A lone phenylalanine sat among the aliphatic and charged side chains of a mostly helical site on the target, a DUF507 family protein from Hippea (possibly a single domain of it). The binder was a 125-residue nanobody, numbered sequentially along its chain. All structures and binding effects described here were inferred by computation, and none was observed.

Target sequence: MALNKREIELLADKIAVNLLKDGNIRLLKDISLLKGIAKDVLEEDADKEKEIDAKTKELLRKFSSEIEKEGADSSKLFIMTKKKVAKKEGFLL

Starting nanobody: DVQLVESGGGLVQPGGSLRLSCAASGRFRGILIMGWFRQAPGKEREFVVAIDAGGGTYDAVSLEGRFTISRDNAKNTVYLQINSLRPEDTAVYYCASYLPTVDVDADDEDEVDYWGQGTLVTVSS

Computed backbone of the complex, before any changes:
Amino acid sequence: MALNKREIELLADKIAVNLLKDGNIRLLKDISLLKGIAKDVLEEDADKEKEIDAKTKELLRKFSSEIEKEGADSSKLFIMTKKKVAKKEGFLL
Amino acid sequence: DVQLVESGGGLVQPGGSLRLSCAASGRFRGILIMGWFRQAPGKEREFVVAIDAGGGTYDAVSLEGRFTISRDNAKNTVYLQINSLRPEDTAVYYCASYLPTVDVDADDEDEVDYWGQGTLVTVSS
């Protein structure tokens, strides 16, 4: 599922700190700029995933009667369908 | 897991007709788009026809309606009626199925989620 705002903040902080600890990057400006960039990327990713979730839910709603006839495991079907929708949309899950 | 079992292949004479069957079993079988591909000896596998759960069909333009698909949802089975058989129709016919997605491209093999093992149709010359 998509990350919420609090989870994004915590992950962005960890990414920034770990990149600096590894020594693979050097900052020309303070660490808050790096954290801001990481946060923006994670927020865009989370927003796109929410769009994919909504499309998947709408798609499966169209088949609700058929799913009910078959007694399908709706959570497994959602995961499988979401992967396929994400692939069509060019989104990596 | 979905399993697809084809049947009805065999040897036929030119001008004859044949009906292939593909029975789907397993979870989610009732929402699948189902269809047929074929592979002639030495050639790439090509799309023939498909049908969605609601009965909408997808036809290969090059095959000009000699191939008719139908669906029995109560049996989760699709049928491929092949009429006016020609020697070039000799091929292994594969049942294919597709989970729902946006903007289905039925003739794209990469969209196929489950394949049958194939049934051989031989049209004698």
């Amino acid at each position: 599922m998509a990350l919420n705002k609090r989870e994004i903040e915590l992950l962005a902080d960890k990414i920034a700190v770990n990149l600096l600890k590894d020594g693979n990057i050097r900052l020309l400006k303070d660490i808050s700029l790096l954290k801001g960039i990481a946060k923006d990327v994670l927020e865009e990713d989370a927003d796109k995933e929410k769009e994919i979730d909504a499309k998947t839910k709408e798609l499966l709603r169209k088949f609700s009667s058929e799913i009910e006839k078959e007694g399908a495991d709706s959570s497994k079907l959602f995961i499988m369908t979401k992967k396929k929708v994400a692939k069509k949309e060019g989104f990596l899950l | 897991d979905v399993q697809l079992v084809e049947s009805g292949g065999g040897l036929v004479q030119p001008g004859g007709s044949l009906r292939l069957s593909c029975a789907a079993s397993g979870r989610f079988r009732g929402i699948l788009i189902m269809g047929w591909f074929r592979q002639a000896p030495g050639k790439e596998r090509e799309f023939v026809v498909a049908i969605d759960a609601g009965g909408g069909t997808y036809d290969a333009v090059s095959l000009e309606g000699r191939f008719t698909i139908s669906r029995d949802n109560a049996k989760n089975t699709v049928y491929l009626q092949i009429n006016s058989l020609r020697p070039e129709d000799t091929a292994v016919y594969y049942c294919a199925s597709y989970l729902p997605t946006v903007d289905v491209d039925a003739d794209d093999e990469d969209e196929v989620d489950y394949w049958g093992q194939g049934t051989l149709v031989t049209v004698s010359s």

The nanobody's CDR1 lay against the stretch from target F63 to M80, while CDR3 reached target F63, M80, K84 and K88. Each mutant was made from, and compared with, the best design so far, called the template. Substitutions always refer to the nanobody.

The read on I31L was a probable loss in affinity. In CDR1, I31 had packed against target F63, E66 and L77, and the mutant could not be placed reliably on the target. Leucine is equally hydrophobic but branches farther from the backbone, so shape may have mattered.

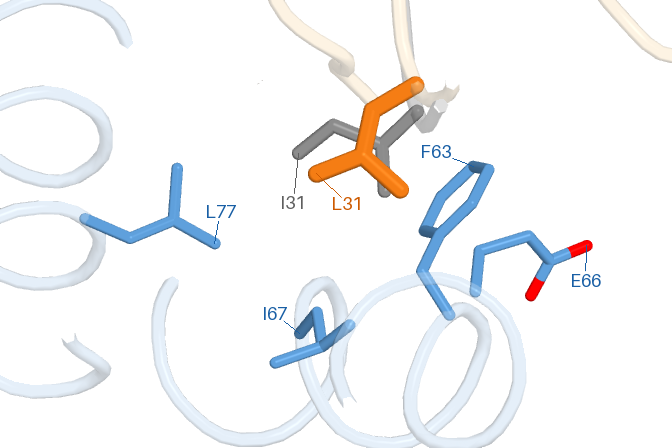
I31L beside target F63, E66, I67 and L77, with the old side chain gray, the new one orange and target residues blue. Throughout, dashed lines are the polar contacts of just the one model drawn; the description keeps to bonds found in a majority of the models.

G30R/D113Y made predicted binding much weaker, with no dependable pose. G30 in CDR1 had only grazed target E66 and E70, whereas D113 in CDR3 had formed a salt bridge with target K84. Tyrosine could not supply that charge, though the added bulk at position 30 may also have hurt.

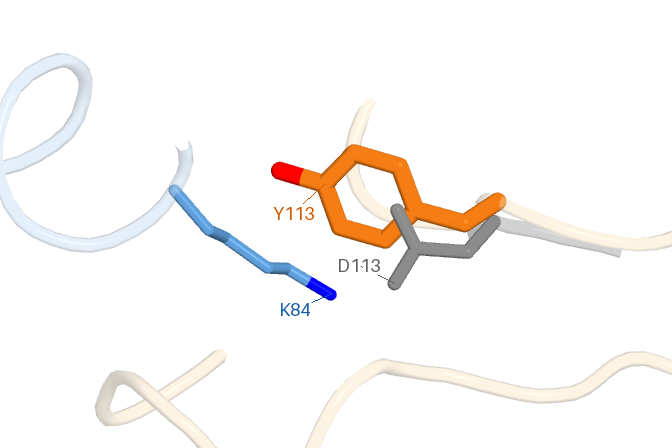
D113Y, overlaid on the template's pose, with target K84.

According to the structural model, D113N decreased binding and left the pose uncertain. Asparagine is about the size of aspartate but neutral, which suggested that the charge facing target K84 mattered.

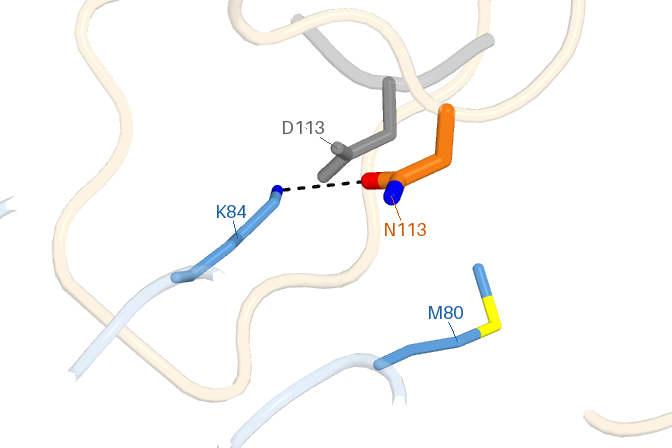
D113N with target M80 and K84.

The predicted affinity of L99E/Y114G sank far below the template's, and no clear binding mode emerged. In CDR3, L99 had rested on target M80 and made a backbone hydrogen bond to target K84, while Y114 had just brushed that methionine. A carboxylate against a nonpolar surface and a more flexible loop were both plausible costs.

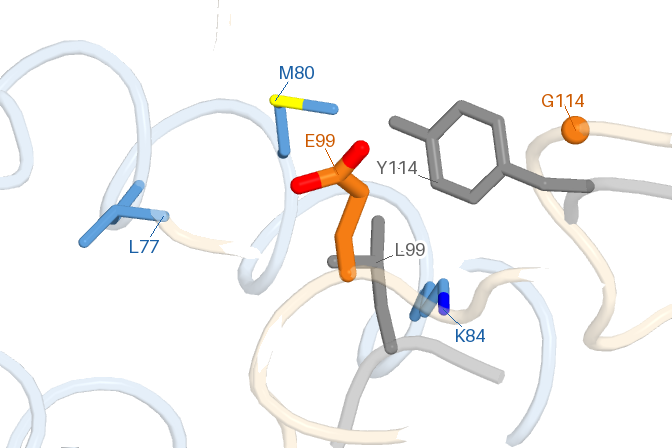
L99E/Y114G with target L77, M80 and K84.

Y98W/Y114K probably impaired predicted binding. These CDR3 tyrosines had only skimmed target K84 and M80, respectively, and the mutant had no reliable pose, so the contacts explained little.

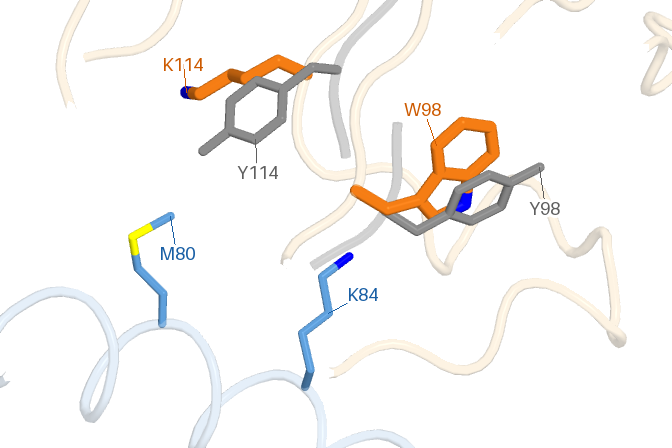
Y98W/Y114K with target M80 and K84.

For F28H/D110Y, the prediction was a loss in affinity, without a trustworthy placement. F28 in CDR1 had lain against target A72, K76, L77 and M80, while D110 in CDR3 had hardly reached target K87. The more polar histidine may have suited that largely nonpolar patch poorly, but it was not tested alone.

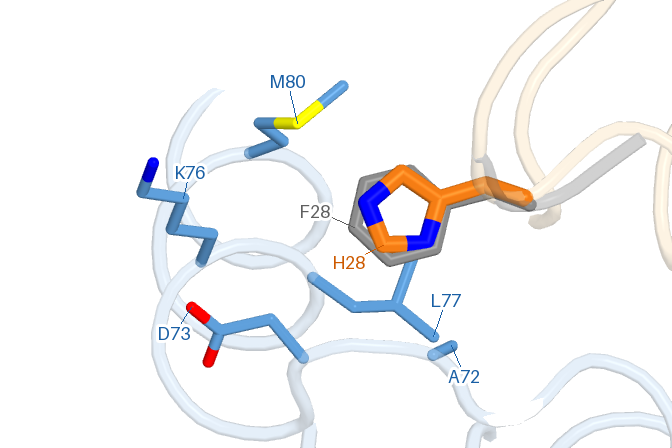
F28H with target A72, D73, K76, L77 and M80.

T101V made modelled binding weaker and the pose unclear. T101 in CDR3 had leaned on target K84 and K88. Valine keeps threonine's shape without its hydroxyl, but no hydrogen bond had been seen here, so the contacts did not explain the loss.

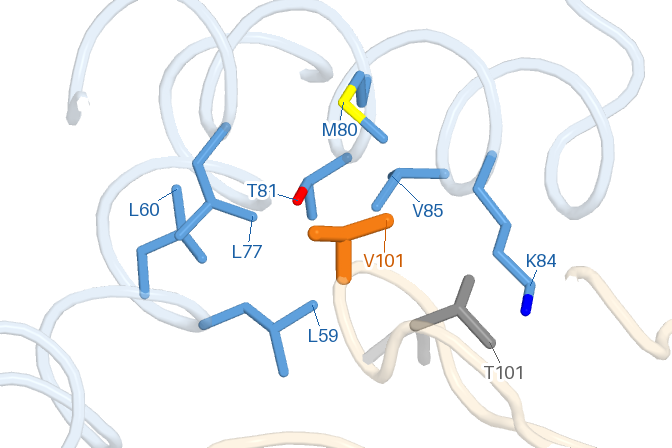
T101V, overlaid on the template's pose, with target L59, L60, L77, M80, T81, K84 and V85.

In the model, L99Y/T101D decreased binding and gave no settled complex. It put a ring where leucine had met target M80 and a carboxylate where threonine had met target K84 and K88. An acid might seem to suit lysines, but nonpolar target residues also lay nearby, and neither substitution could be blamed separately.

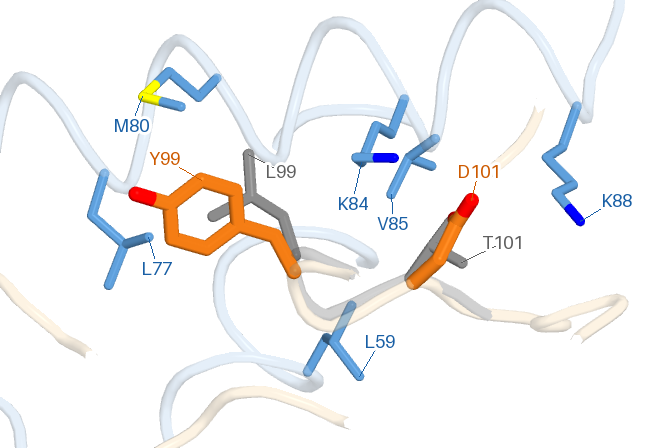
L99Y/T101D with target L59, L77, M80, K84, V85 and K88.

The affinity of G30A/D113N was predicted to fall below the template's, again with an uncertain pose. As in D113N alone, the salt bridge to target K84 was no longer possible, and a methyl group near target E66 and E70 did not make up for it.

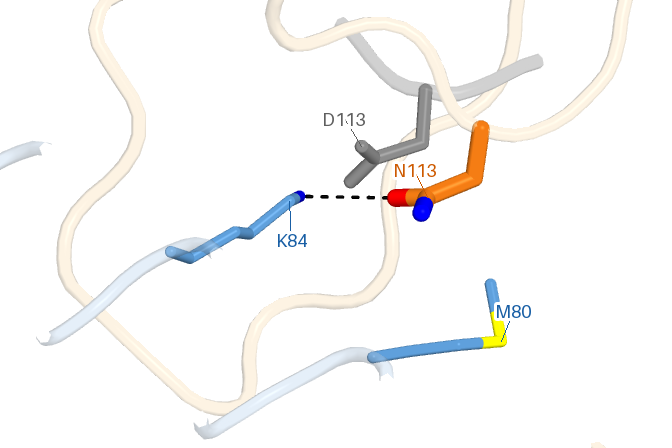
D113N, from G30A/D113N, with target M80 and K84.

R29G/Y114I was expected to impair binding and could not be positioned with confidence. R29 in CDR1 had packed and formed a salt bridge with target E70, which glycine cannot do. That seemed a likelier cost than altering Y114's marginal contact with target M80.

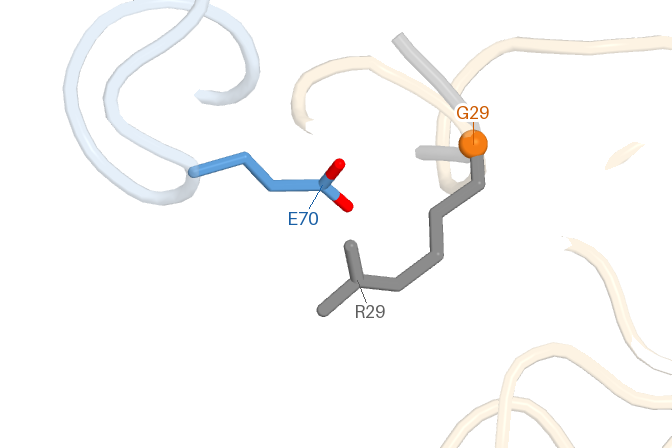
R29G with target E70.

The read on T101L/Y114L was a probable loss in affinity, with no firm pose. Leucines replaced the threonine against target K84 and K88 and the tyrosine at the edge of target M80. As with T101V, a more hydrophobic residue at 101 brought no evident benefit in this template, though Y114L clouded the comparison.

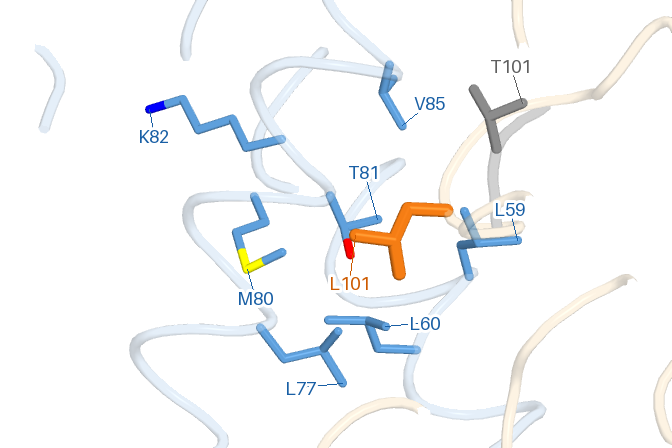
T101L, overlaid on the template's pose, with target L59, L60, L77, M80, T81, K82 and V85.

F28L made predicted binding stronger and became the template. The pose shifted: L28 kept the phenylalanine's contacts with target A72 and L77, left target K76 and M80, and gained packing on target E66 and a backbone hydrogen bond to target E70. Nanobody R27 now hydrogen-bonded to the backbone of target G71, and nanobody L99 reached target L77. In exchange, nanobody I31, P100 and T101 lost target L77, L59 and K84, respectively. The smaller, still nonpolar side chain may have let CDR1 settle closer to the target's loop.

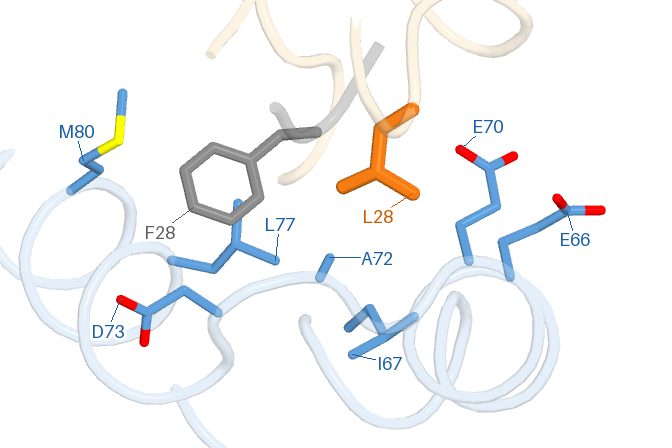
F28L with target E66, I67, E70, A72, D73, L77 and M80.

According to the model, L28K/D103E sharply decreased binding, leaving no credible pose. Lysine brought a charge to where leucine had met target A72 and L77, a plausible penalty despite the nearby glutamates. D103 in CDR3 had made a backbone hydrogen bond to target K88, which glutamate could in principle keep.

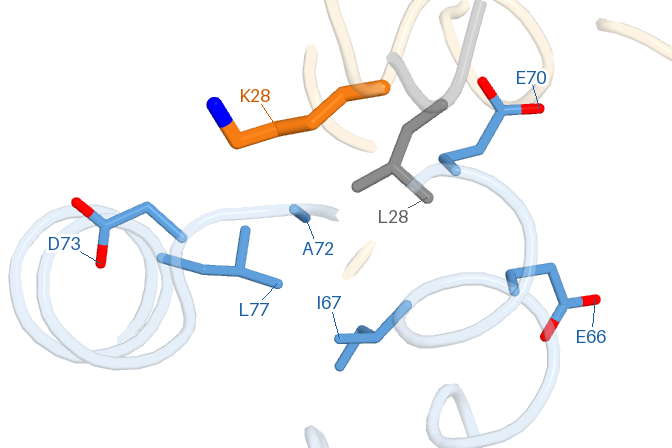
L28K with target E66, I67, E70, A72, D73 and L77.

The computed affinity of L28N/V102D dropped far below the template's, and its placement was unresolved. L28 had packed against target E66, A72 and L77, and V102 in CDR3 against target K84 and K88. Both substitutions made a nonpolar contact polar, and either could have been costly, since much of a lysine side chain is hydrocarbon.

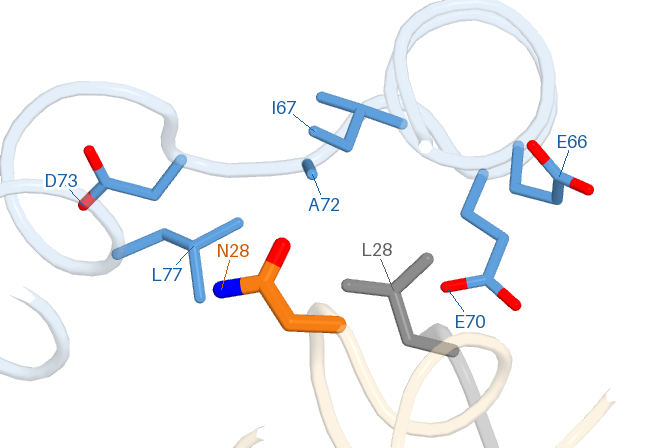
L28N with target E66, I67, E70, A72, D73 and L77.

D103Y probably made no real difference to predicted binding and was not kept. Tyrosine made the same backbone hydrogen bond to target K88 as aspartate, suggesting that the side chain mattered little.

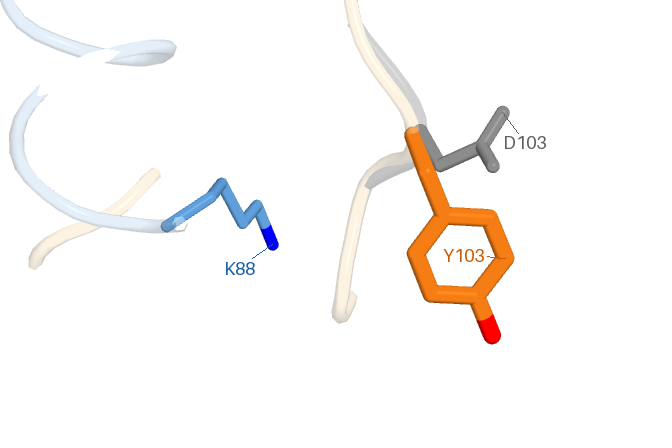
D103Y with target K88.

For T101F/D103E, the prediction was a gain in affinity, and both substitutions entered the template. In the shifted pose, T101 had packed against target L60, F63 and T81 and hydrogen-bonded to the last. F101 gave up target T81 but spanned target L60, F63, I67 and L77, a hydrophobic pocket well suited to a phenyl ring. E103 simply kept the backbone bond to target K88, so the ring was the likelier source of the gain, though it was not isolated. Nanobody E111 gained a backbone hydrogen bond to target K84, while nanobody L99 lost its own, along with its contact with target L77. Nanobody I31 left target F63.

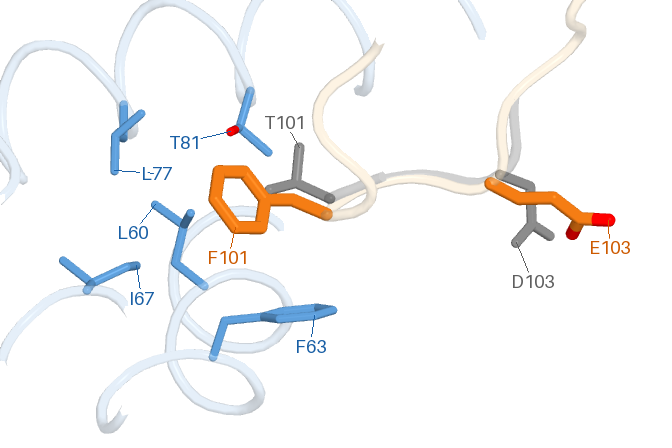
T101F/D103E with target L60, F63, I67, L77 and T81.

R27L/F101Y made predicted binding much weaker, with no reliable complex. R27 in CDR1 had hydrogen-bonded to the backbone of target E70 and G71, which a leucine side chain cannot do. Tyrosine added a hydroxyl to the ring in the hydrophobic pocket, and either change could have explained the loss.

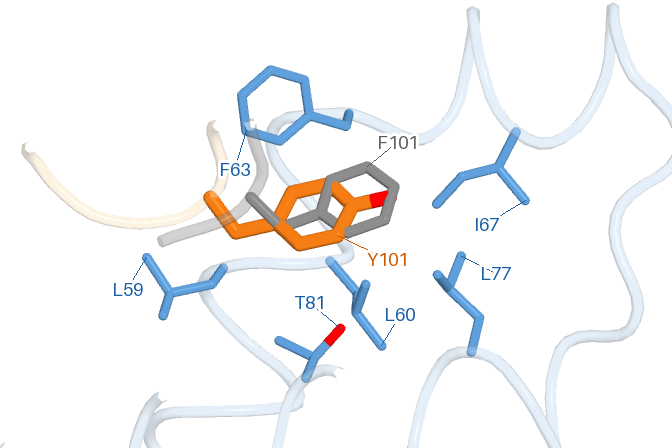
F101Y with target L59, L60, F63, I67, L77 and T81.

In the model, P100V/F101D greatly decreased binding and left the pose undetermined. P100 had rested on target F63 and presumably stiffened CDR3. Aspartate at 101 replaced the ring with a charge that would be costly to bury, although the loss of proline may have contributed.

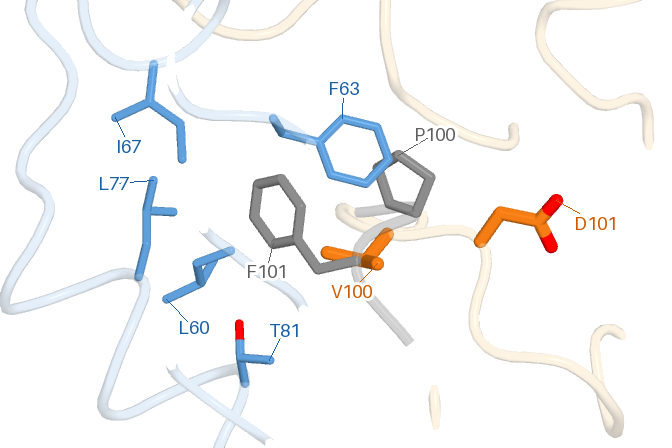
P100V/F101D, overlaid on the template's pose, with target L60, F63, I67, L77 and T81.

The predicted affinity of L99Y/E111Y rose above the template's, and both substitutions were kept. Y99 covered target L77 as well as M80. In CDR3, Y111 gave up glutamate's salt bridge to target K88, kept the backbone bond to target K84, and lay against target K84, K87 and K88, whose long hydrocarbon stems can support a ring. Nanobody L28 gained packing on target I67 and nanobody D110 on target K87, while nanobody V102 lost target K88. L99Y had earlier been part of a weaker prediction, with T101D and in another template, so its own share remained unknown.

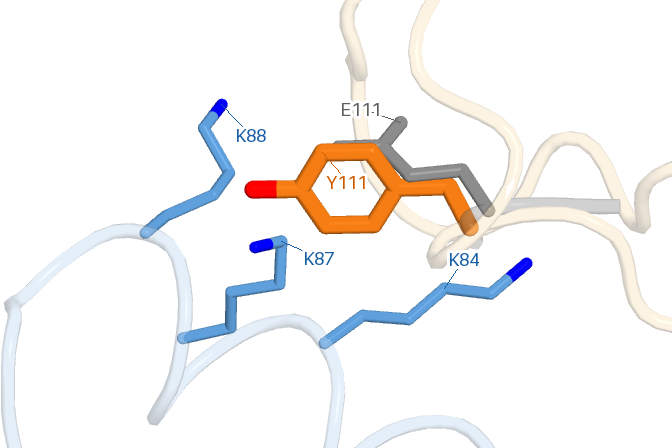
E111Y with target K84, K87 and K88.

The best design overall carried F28L/L99Y/T101F/D103E/E111Y. It was predicted to bind far better than the starting nanobody, with a confidently modelled interface.

Final nanobody: DVQLVESGGGLVQPGGSLRLSCAASGRLRGILIMGWFRQAPGKEREFVVAIDAGGGTYDAVSLEGRFTISRDNAKNTVYLQINSLRPEDTAVYYCASYYPFVEVDADDEDYVDYWGQGTLVTVSS

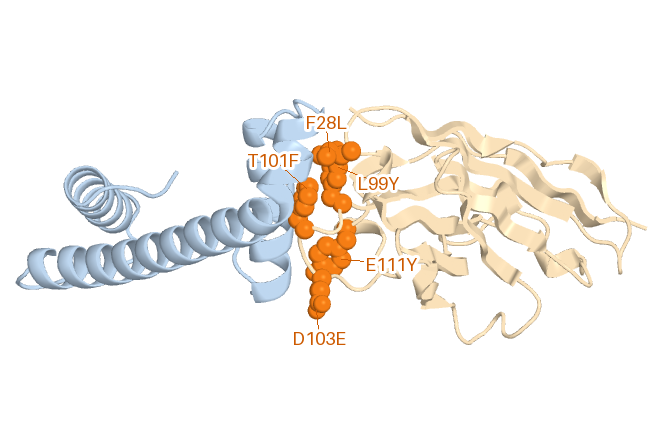
The final complex, with the target pale blue, the nanobody pale orange and side chains that differ from the start as orange spheres.

The predictions favored a nonpolar core on this target. On the nanobody, that meant leucine at 28 against target I67, A72 and L77, phenylalanine at 101 among target L60, F63, I67 and L77, proline at 100 on target F63, and tyrosine at 99 over target L77 and M80. Around it, they favored arginine at 27 for the backbone of target G71, valine at 102 and tyrosine at 111 along the target's lysines, and aspartate at 113 opposite target K84. Nanobody D108 and D110 also paired with target K87, and nanobody D1 with target K76, while position 103 bonded through its backbone and tolerated different side chains. The predictions argued against removing the charge at 113 and, on evidence from double mutants only, against polar or charged replacements at 28 and 101 or acids at 99 and 102.